# Design review: a nanobody against a PIN domain-containing protein

The target was a PIN domain-containing protein from unclassified Candidatus Bathyarchaeota: MAGRAEAVIDASVVVKWFSEEEGTQSALKLRGEHIDGVMTLMAPDLLLYEVANALRYKPGFNEEKVGMAIGDLMDIQIDLIVPSRELVERSTALAYEYDITVYDSCYLALSEAMGVSLQTSDKRFYDNAKASGRLEHI

The starting nanobody, numbered sequentially rather than by an antibody scheme: QVQLQESGGGLVQPGGSLRLSCAASGTIPSINSVGWYRQAPGKERELVASILFLRVTIYAESVEGRFTISRDNVKNTLYLQMNSLKPEDTAMYYCRDITTDSWGQGTQVTVSS

Structure prediction before any mutation:
């Protein structure tokens, strides 16, 4: 791979970095490629809250461990994108178009704005928005 | 590729302690998730403890508070300290580099009076 690949990831991918389930190996591969500089991973800053919330309900996690996980996630310097007016407006339009939540569509809007694919392990999100042509299910 | 070798198993009385070691033949990146698993006869392999990502430790409910996972990245060695051992802890214990899905060959732990 000569050039650096780029992708948006959502919380469903990051959660698999902390749990063993179907798709965990593919999710860990993306993490490794980011750390190795082969892939640039990005996401809306909402990612941090979604990951924290998801981990809160995982067996073996507590307040301290969720905090450590979020710290580890931030330490690898995924490009976290703050909302802009334009991004939120586009997220809203996509939510109506695909009948998905704005919490999901903000990832899709970012992938559109950056011209990159959105990597997700969320089957429901993938099925609802796959017509966009931007999602890859892992 | 990197070979994993467990040691430190054996026979111990209930309430006793053992320390398992897992030596790697090469470098395991510090970012790799690593873990200990066990399999009792006739049962499926189950997670005992893991270090996920950089430093998040996760334990099976049945061993929480009794077992401690740790790693020494300089020595490329993963450890499992097992205290207050019970007969139900009897199993073959395996170490694993979770990120690469690489397994050791196992070390037997038997807890019997």
């Amino acid at each position: 791979m000569a050039g650096r690949a780029e992708a948006v990831i959502d919380a469903s991918v990051v959660v698999k970095w902390f749990s063993e389930e179907e798709g965990t190996q593919s999710a860990l591969k993306l993490r490794g490629e980011h750390i190795d500089g082969v892939m640039t991973l990005m996401a809306p800053d909402l990612l941090l809250y979604e990951v924290a919330n998801a981990l809160r309900y995982k067996p073996g996690f507590n307040e301290e461990k969720v905090g450590m996980a979020i710290g580890d996630l931030m330490d690898i310097q995924i490009d976290l994108i703050v909302p802009s007016r334009e991004l939120v407006e586009r997220s809203t339009a996509l939510a109506y178009e695909y009948d998905i939540t704005v919490y999901d569509s903000c990832y899709l809007a970012l992938s559109e704005a950056m011209g990159v694919s959105l990597q997700t392990s969320d089957k429901r999100f993938y099925d609802n928005a796959k017509a966009s042509g931007r999602l890859e299910h892992i | 590729q990197v070979q994993l070798q467990e040691s430190g198993g054996g026979l111990v009385q209930p309430g006793g302690s053992l320390r398992l070691s897992c030596a790697a033949s090469g470098t395991i990146p510090s970012i790799n998730s690593v873990g200990w698993y066990r399999q009792a006869p006739g049962k499926e392999r189950e997670l005992v403890a893991s270090i996920l990502f950089l430093r998040v430790t996760i334990y099976a409910e049945s061993v929480e508070g009794r077992f401690t996972i740790s790693r020494d990245n300089v020595k490329n060695t993963l450890y499992l300290q097992m205290n207050s051992l019970k007969p139900e802890d009897t199993a073959m214990y395996y170490c694993r580099d979770i990120t690469t899905d690489s397994w050791g060959q196992g070390t037997q732990v038997t807890v019997s009076s």

All structures and binding changes described here were computed, and none was measured.

## Round 1: Ile98Gln + Asp101Trp

Adding Ile98Gln + Asp101Trp to the binder was predicted to make binding much weaker. In CDR3, Ile98 had made a backbone hydrogen bond to target Gln25, which Asp101 only grazed. The variant could not be placed reliably on the target, and neither swap could be blamed alone.

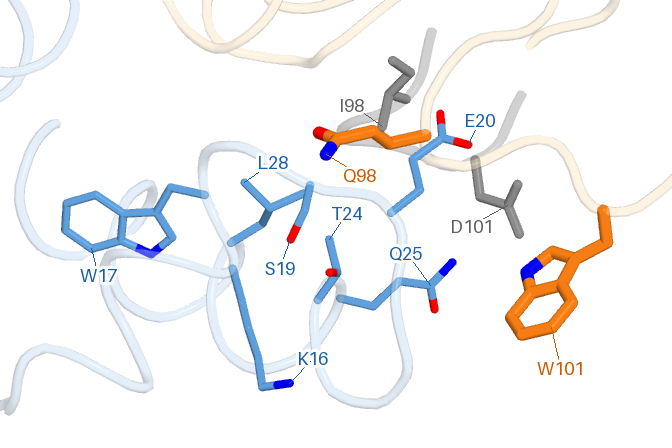
Ile98Gln + Asp101Trp near target Glu20, Gln25 and Leu28, with old side chains gray, new ones orange and target residues blue. The close-ups each come from a single predicted structure, whose polar contacts are dashed; the text goes by what most predictions agree on, which may be fewer bonds.

## Round 2: Phe53Trp

The binder carrying Phe53Trp fell far short of the incumbent, still the starting design, in predicted binding. Phe53 in CDR2 had nestled among target Trp17, Phe18, Arg31, Asp72, Leu73 and Ile76. No dependable binding mode emerged with tryptophan, whose larger ring may not have fitted this mostly hydrophobic pocket.

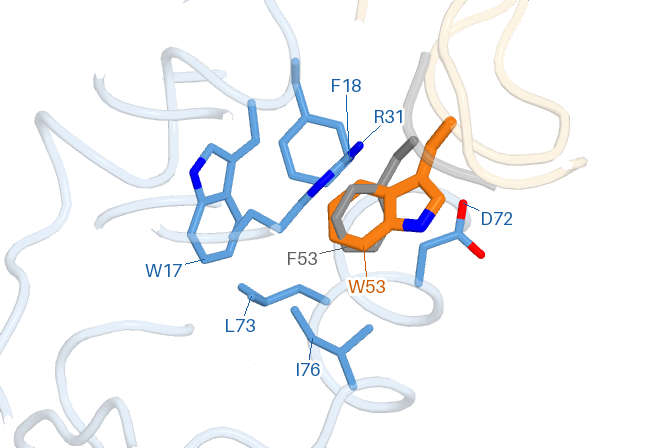
Phe53Trp among target Trp17, Phe18, Leu73 and Ile76.

## Round 3: Ile98His + Asp101Ser

Relative to the incumbent, Ile98His + Asp101Ser greatly weakened the modelled association. The binder's placement became uncertain, so the fate of the backbone bond to target Gln25 was unknown. Both this pair and the earlier one removed a branched side chain and a negative charge, either of which may have helped shape CDR3.

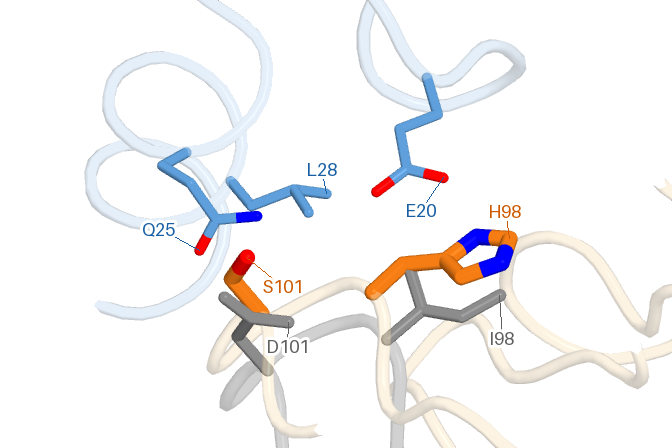
Ile98His + Asp101Ser near target Glu20, Gln25 and Leu28.

## Round 4: Phe53Asp

With Phe53Asp, predicted binding deteriorated sharply against the incumbent. The swap removed the ring that had lain against target Trp17 and Phe18, and left no credible complex. Burying a carboxylate among hydrophobic residues, close to target Asp72, was probably costly.

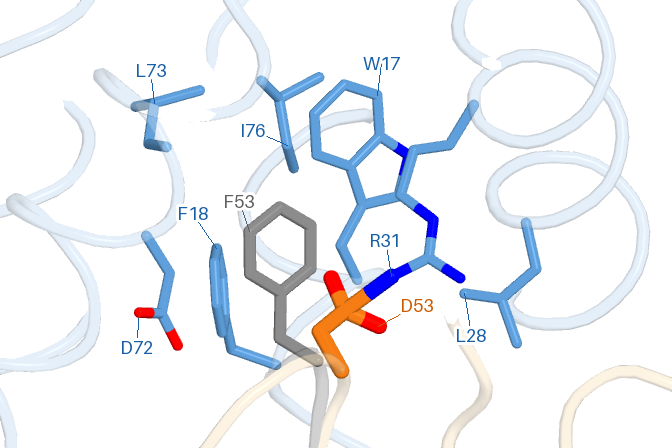
Phe53Asp beside target Trp17, Phe18, Arg31 and Asp72.

## Round 5: Leu54Met

Adding Leu54Met was expected to leave binding about the same, and the incumbent stayed. At this CDR2 position, both residues rested against target Asp72 and hydrogen-bonded to it through the backbone. The more flexible methionine found no new partner.

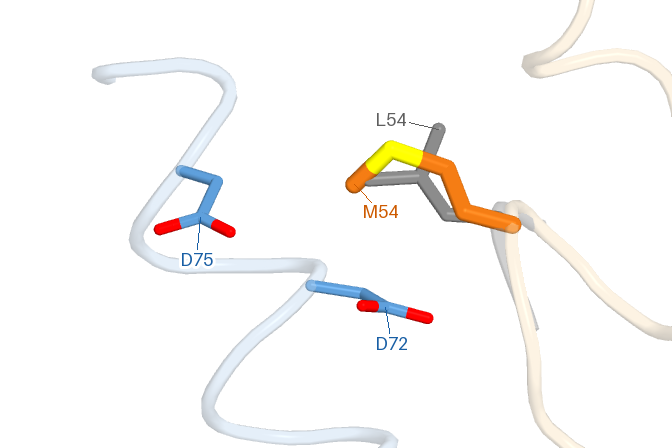
Leu54Met beside target Asp72 and Asp75.

## Round 6: Arg55Asp

The binder carrying Arg55Asp roughly matched the incumbent in predicted binding and was not kept. Arg55 in CDR2 had formed salt bridges with target Asp72 and Asp75, bonded to Asp72 through its backbone, and leaned on Met68 and Asp72. Aspartate retained the Met68 contact but put a like charge near Asp72. The contacts did not explain this tolerance, which suggested that the salt bridges contributed little overall.

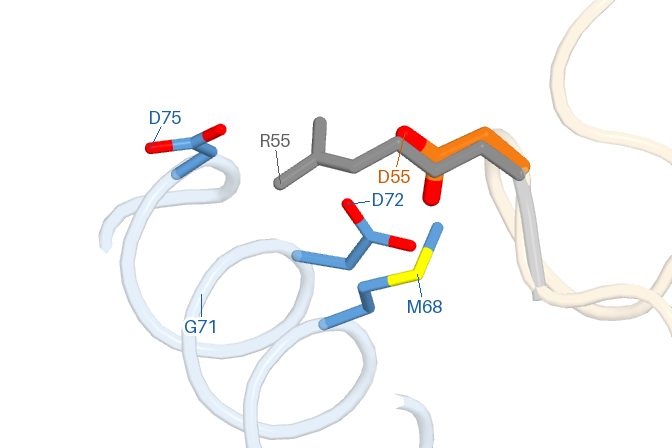
Arg55Asp near target Met68, Asp72 and Asp75.

## Round 7: Asn32Asp

Relative to the incumbent, Asn32Asp did not appreciably alter the computed association and was set aside. This CDR1 residue only brushed target Arg31 before and after, and the added charge produced no salt bridge.

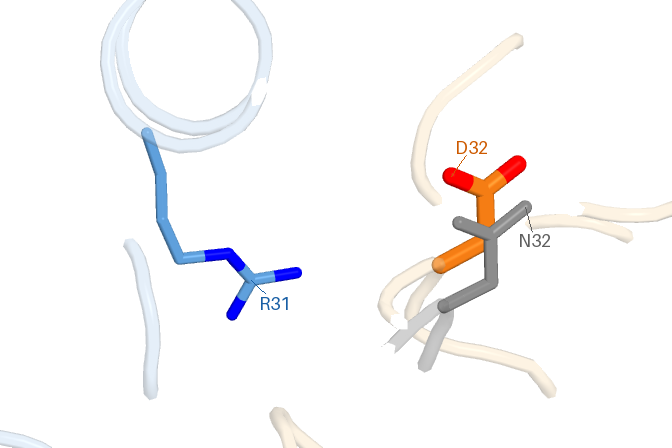
Asn32Asp near target Arg31.

## Round 8: Thr99Asn

With Thr99Asn, predicted binding improved, and the variant became the incumbent. Thr99 in CDR3 had made only glancing contact with target Gln25, Leu28 and Arg31. Asparagine settled against Leu28, so its slightly longer reach probably gave a closer fit to that helix.

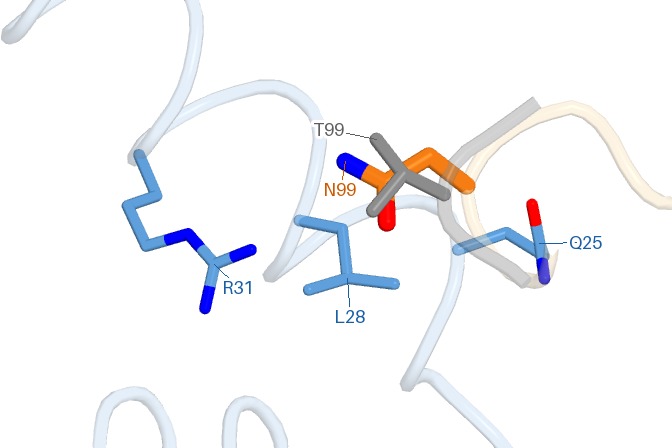
Thr99Asn beside target Gln25, Leu28 and Arg31.

## Round 9: Phe53Thr

Adding Phe53Thr to the new incumbent was predicted to make binding far weaker. Without the ring between target Trp17, Phe18, Leu73 and Ile76, the binder had no trustworthy placement. Larger, charged and small neutral replacements had now all fared badly, implying that the pocket favored phenylalanine's shape as well as its hydrophobicity.

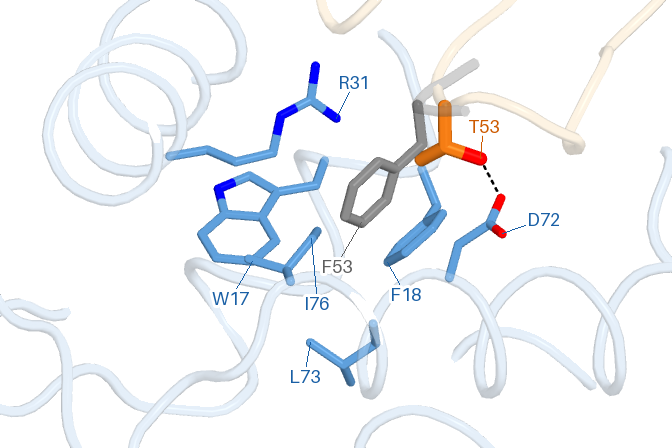
Phe53Thr among target Trp17, Phe18, Leu73 and Ile76.

## Round 10: Arg55Gly

The binder carrying Arg55Gly greatly underperformed the incumbent in modelled binding. Arg55 had held target Asp72 through packing, a salt bridge and a backbone hydrogen bond, whereas the glycine variant gave no reliable complex. Since aspartate had been tolerated, lost charge was an unlikely cause. Glycine may instead have made CDR2 too flexible.

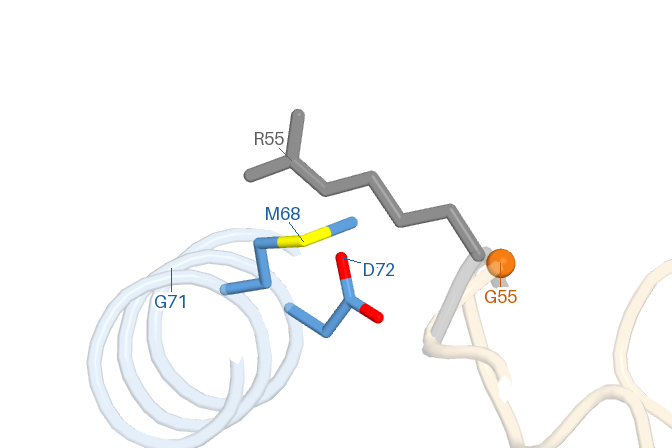
Arg55Gly laid onto the earlier design's pose, near target Met68, Gly71 and Asp72.

## Round 11: Ser33Asn

Relative to the incumbent, Ser33Asn strengthened the predicted association and was carried forward with Thr99Asn. Ser33 in CDR1 had scarcely reached target Trp17 and Arg31. Asparagine hydrogen-bonded to the Trp17 backbone and to Arg31, and lay against target Leu28. Its amide, both a donor and an acceptor, apparently spanned a gap too wide for serine.

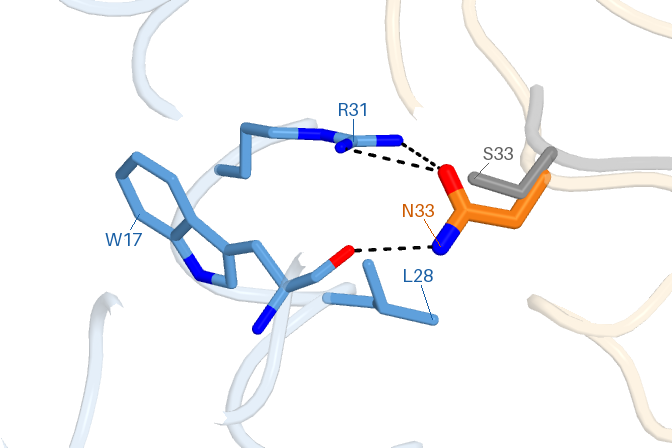
Ser33Asn beside target Trp17, Leu28 and Arg31.

## Round 12: Ile31Thr + Asn33Thr

With Ile31Thr + Asn33Thr, computed binding deteriorated, and the incumbent stood. In CDR1, Thr31 preserved the backbone bond to target Arg31 and the contact with target Ile35. Thr33 still bonded to Arg31 but lost target Trp17 and Leu28.

Elsewhere, binder Leu52 gained a backbone bond to target Arg31 and contact with Phe61, while binder Tyr37 and Phe53 lost their packing against target Glu20 and Leu73, respectively. Losing the Asn33 amide was a plausible cause, though the swaps were not separated.

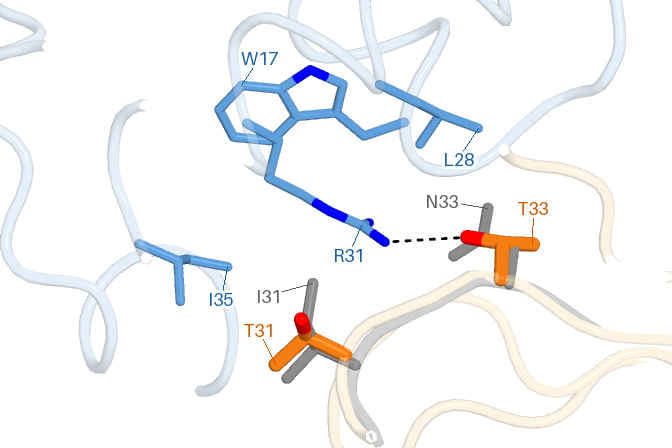
Ile31Thr + Asn33Thr near target Trp17, Leu28, Arg31 and Ile35.

## Round 13: Val56Ala + Arg96Lys

Adding Val56Ala + Arg96Lys was expected to make binding much weaker than the incumbent's. Val56 in CDR2 had fitted against target Phe61, Met68 and Ala69, whereas alanine lost Phe61 and only skimmed the helix. Lys96 in CDR3 maintained the salt bridge to target Glu20. Binder Arg55 also lost its contact with target Met68 and gained a salt bridge to Asp75. Reduced hydrophobic packing seemed the likeliest explanation, but Val56Ala was never tested alone.

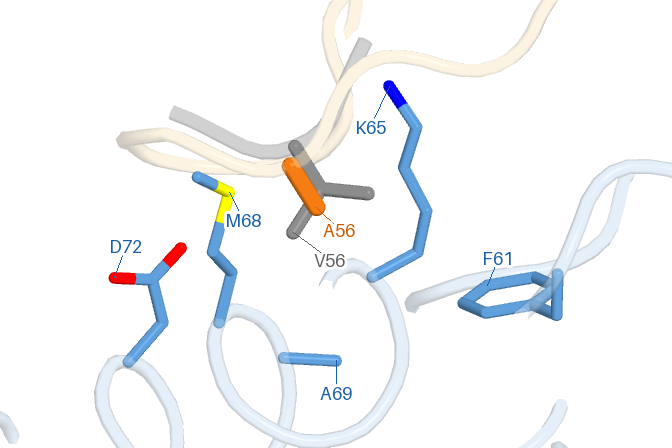
Val56Ala near target Phe61, Met68 and Ala69.

## Round 14: Arg96His + Asn99Asp

The binder carrying Arg96His + Asn99Asp about equalled the incumbent in predicted binding and was not adopted. His96 gave up the salt bridge to target Glu20, while Asp99 stayed against target Leu28 and formed one with Arg31. Binder Ile31 lost its backbone bond to that arginine. The gain and losses may have cancelled, or each may have mattered little.

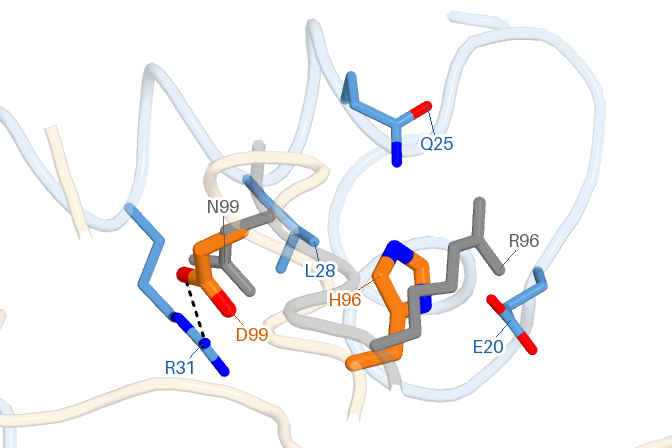
Arg96His + Asn99Asp near target Glu20, Leu28 and Arg31.

## Round 15: Asn32Asp + Arg55Gly

Relative to the incumbent, Asn32Asp + Arg55Gly severely weakened the modelled association. Asn32 had been at the fringe of target Arg31, and Arg55 had engaged target Met68 and Asp72, but the variant's contacts could not be assigned with confidence. The earlier single swaps pointed to glycine as the cause, since Asn32Asp alone had been neutral.

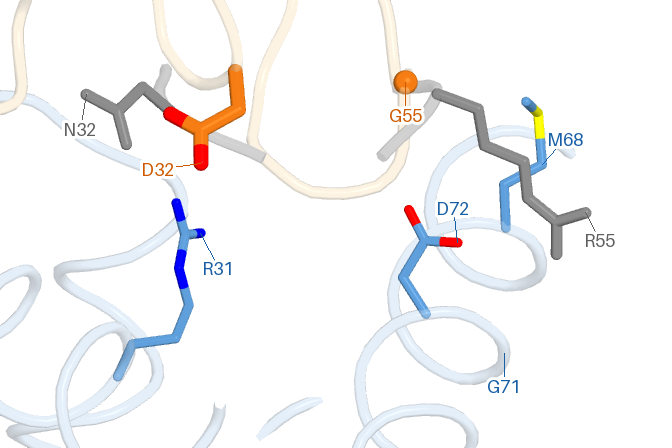
Asn32Asp + Arg55Gly laid onto the earlier design's pose, near target Arg31, Met68 and Asp72.

## Round 16: Ile31Ser + Leu54Phe

With Ile31Ser + Leu54Phe, predicted binding improved on the incumbent, and both swaps were kept. Binder Ser31 retained the backbone bond to target Arg31 but lost contact with Ile35. Phe54 preserved the backbone bond and packing with target Asp72 and also reached Ile76. That added hydrophobic contact may have driven the gain, although neither swap was isolated.

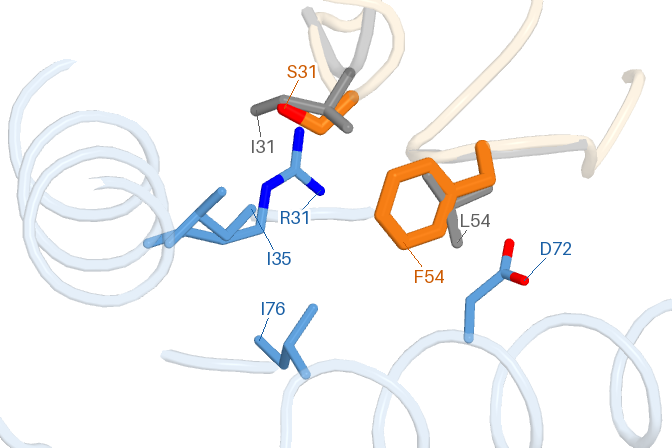
Ile31Ser + Leu54Phe near target Arg31, Ile35, Asp72 and Ile76.

## What the predictions favored

The best design combined Ile31Ser + Ser33Asn + Leu54Phe + Thr99Asn. It had a confidently modelled interface and was predicted to bind far better than the starting nanobody.

Its sequence: QVQLQESGGGLVQPGGSLRLSCAASGTIPSSNNVGWYRQAPGKERELVASILFFRVTIYAESVEGRFTISRDNVKNTLYLQMNSLKPEDTAMYYCRDINTDSWGQGTQVTVSS

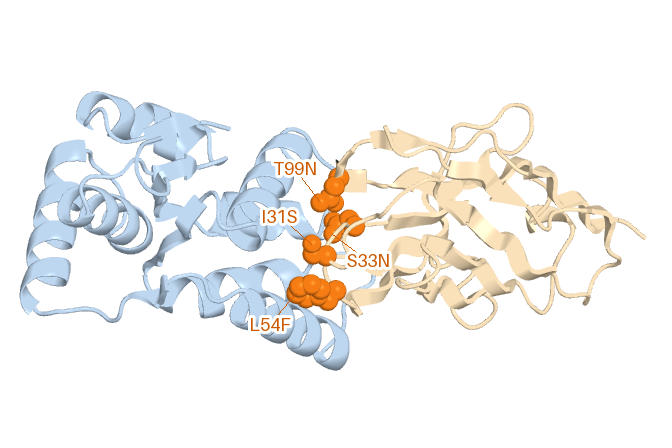
The final complex, with the target pale blue, the binder pale orange and side chains that differ from the start as orange spheres.

The predictions favored a hydrophobic CDR2 centered on Phe53, in the pocket lined by target Trp17, Phe18, Leu73 and Ile76. Paired swaps gave less direct support to Val56 against target Phe61, Met68 and Ala69, and to an aromatic residue at binder position 54 reaching target Ile76. Around that core, asparagine was preferred at binder position 33, bonding to target Trp17 and Arg31, and at position 99, against target Leu28. Binder position 31 bonded through its backbone and accepted a small polar side chain.

The changes to avoid in the binder were replacing Phe53, putting glycine at position 55 and altering Ile98 and Asp101 together, and probably also shrinking Val56 or Asn33. Overall, the predictions favored close packing and well-placed hydrogen bonds, while reversing the charge at position 55 or trading one salt bridge for another made little difference.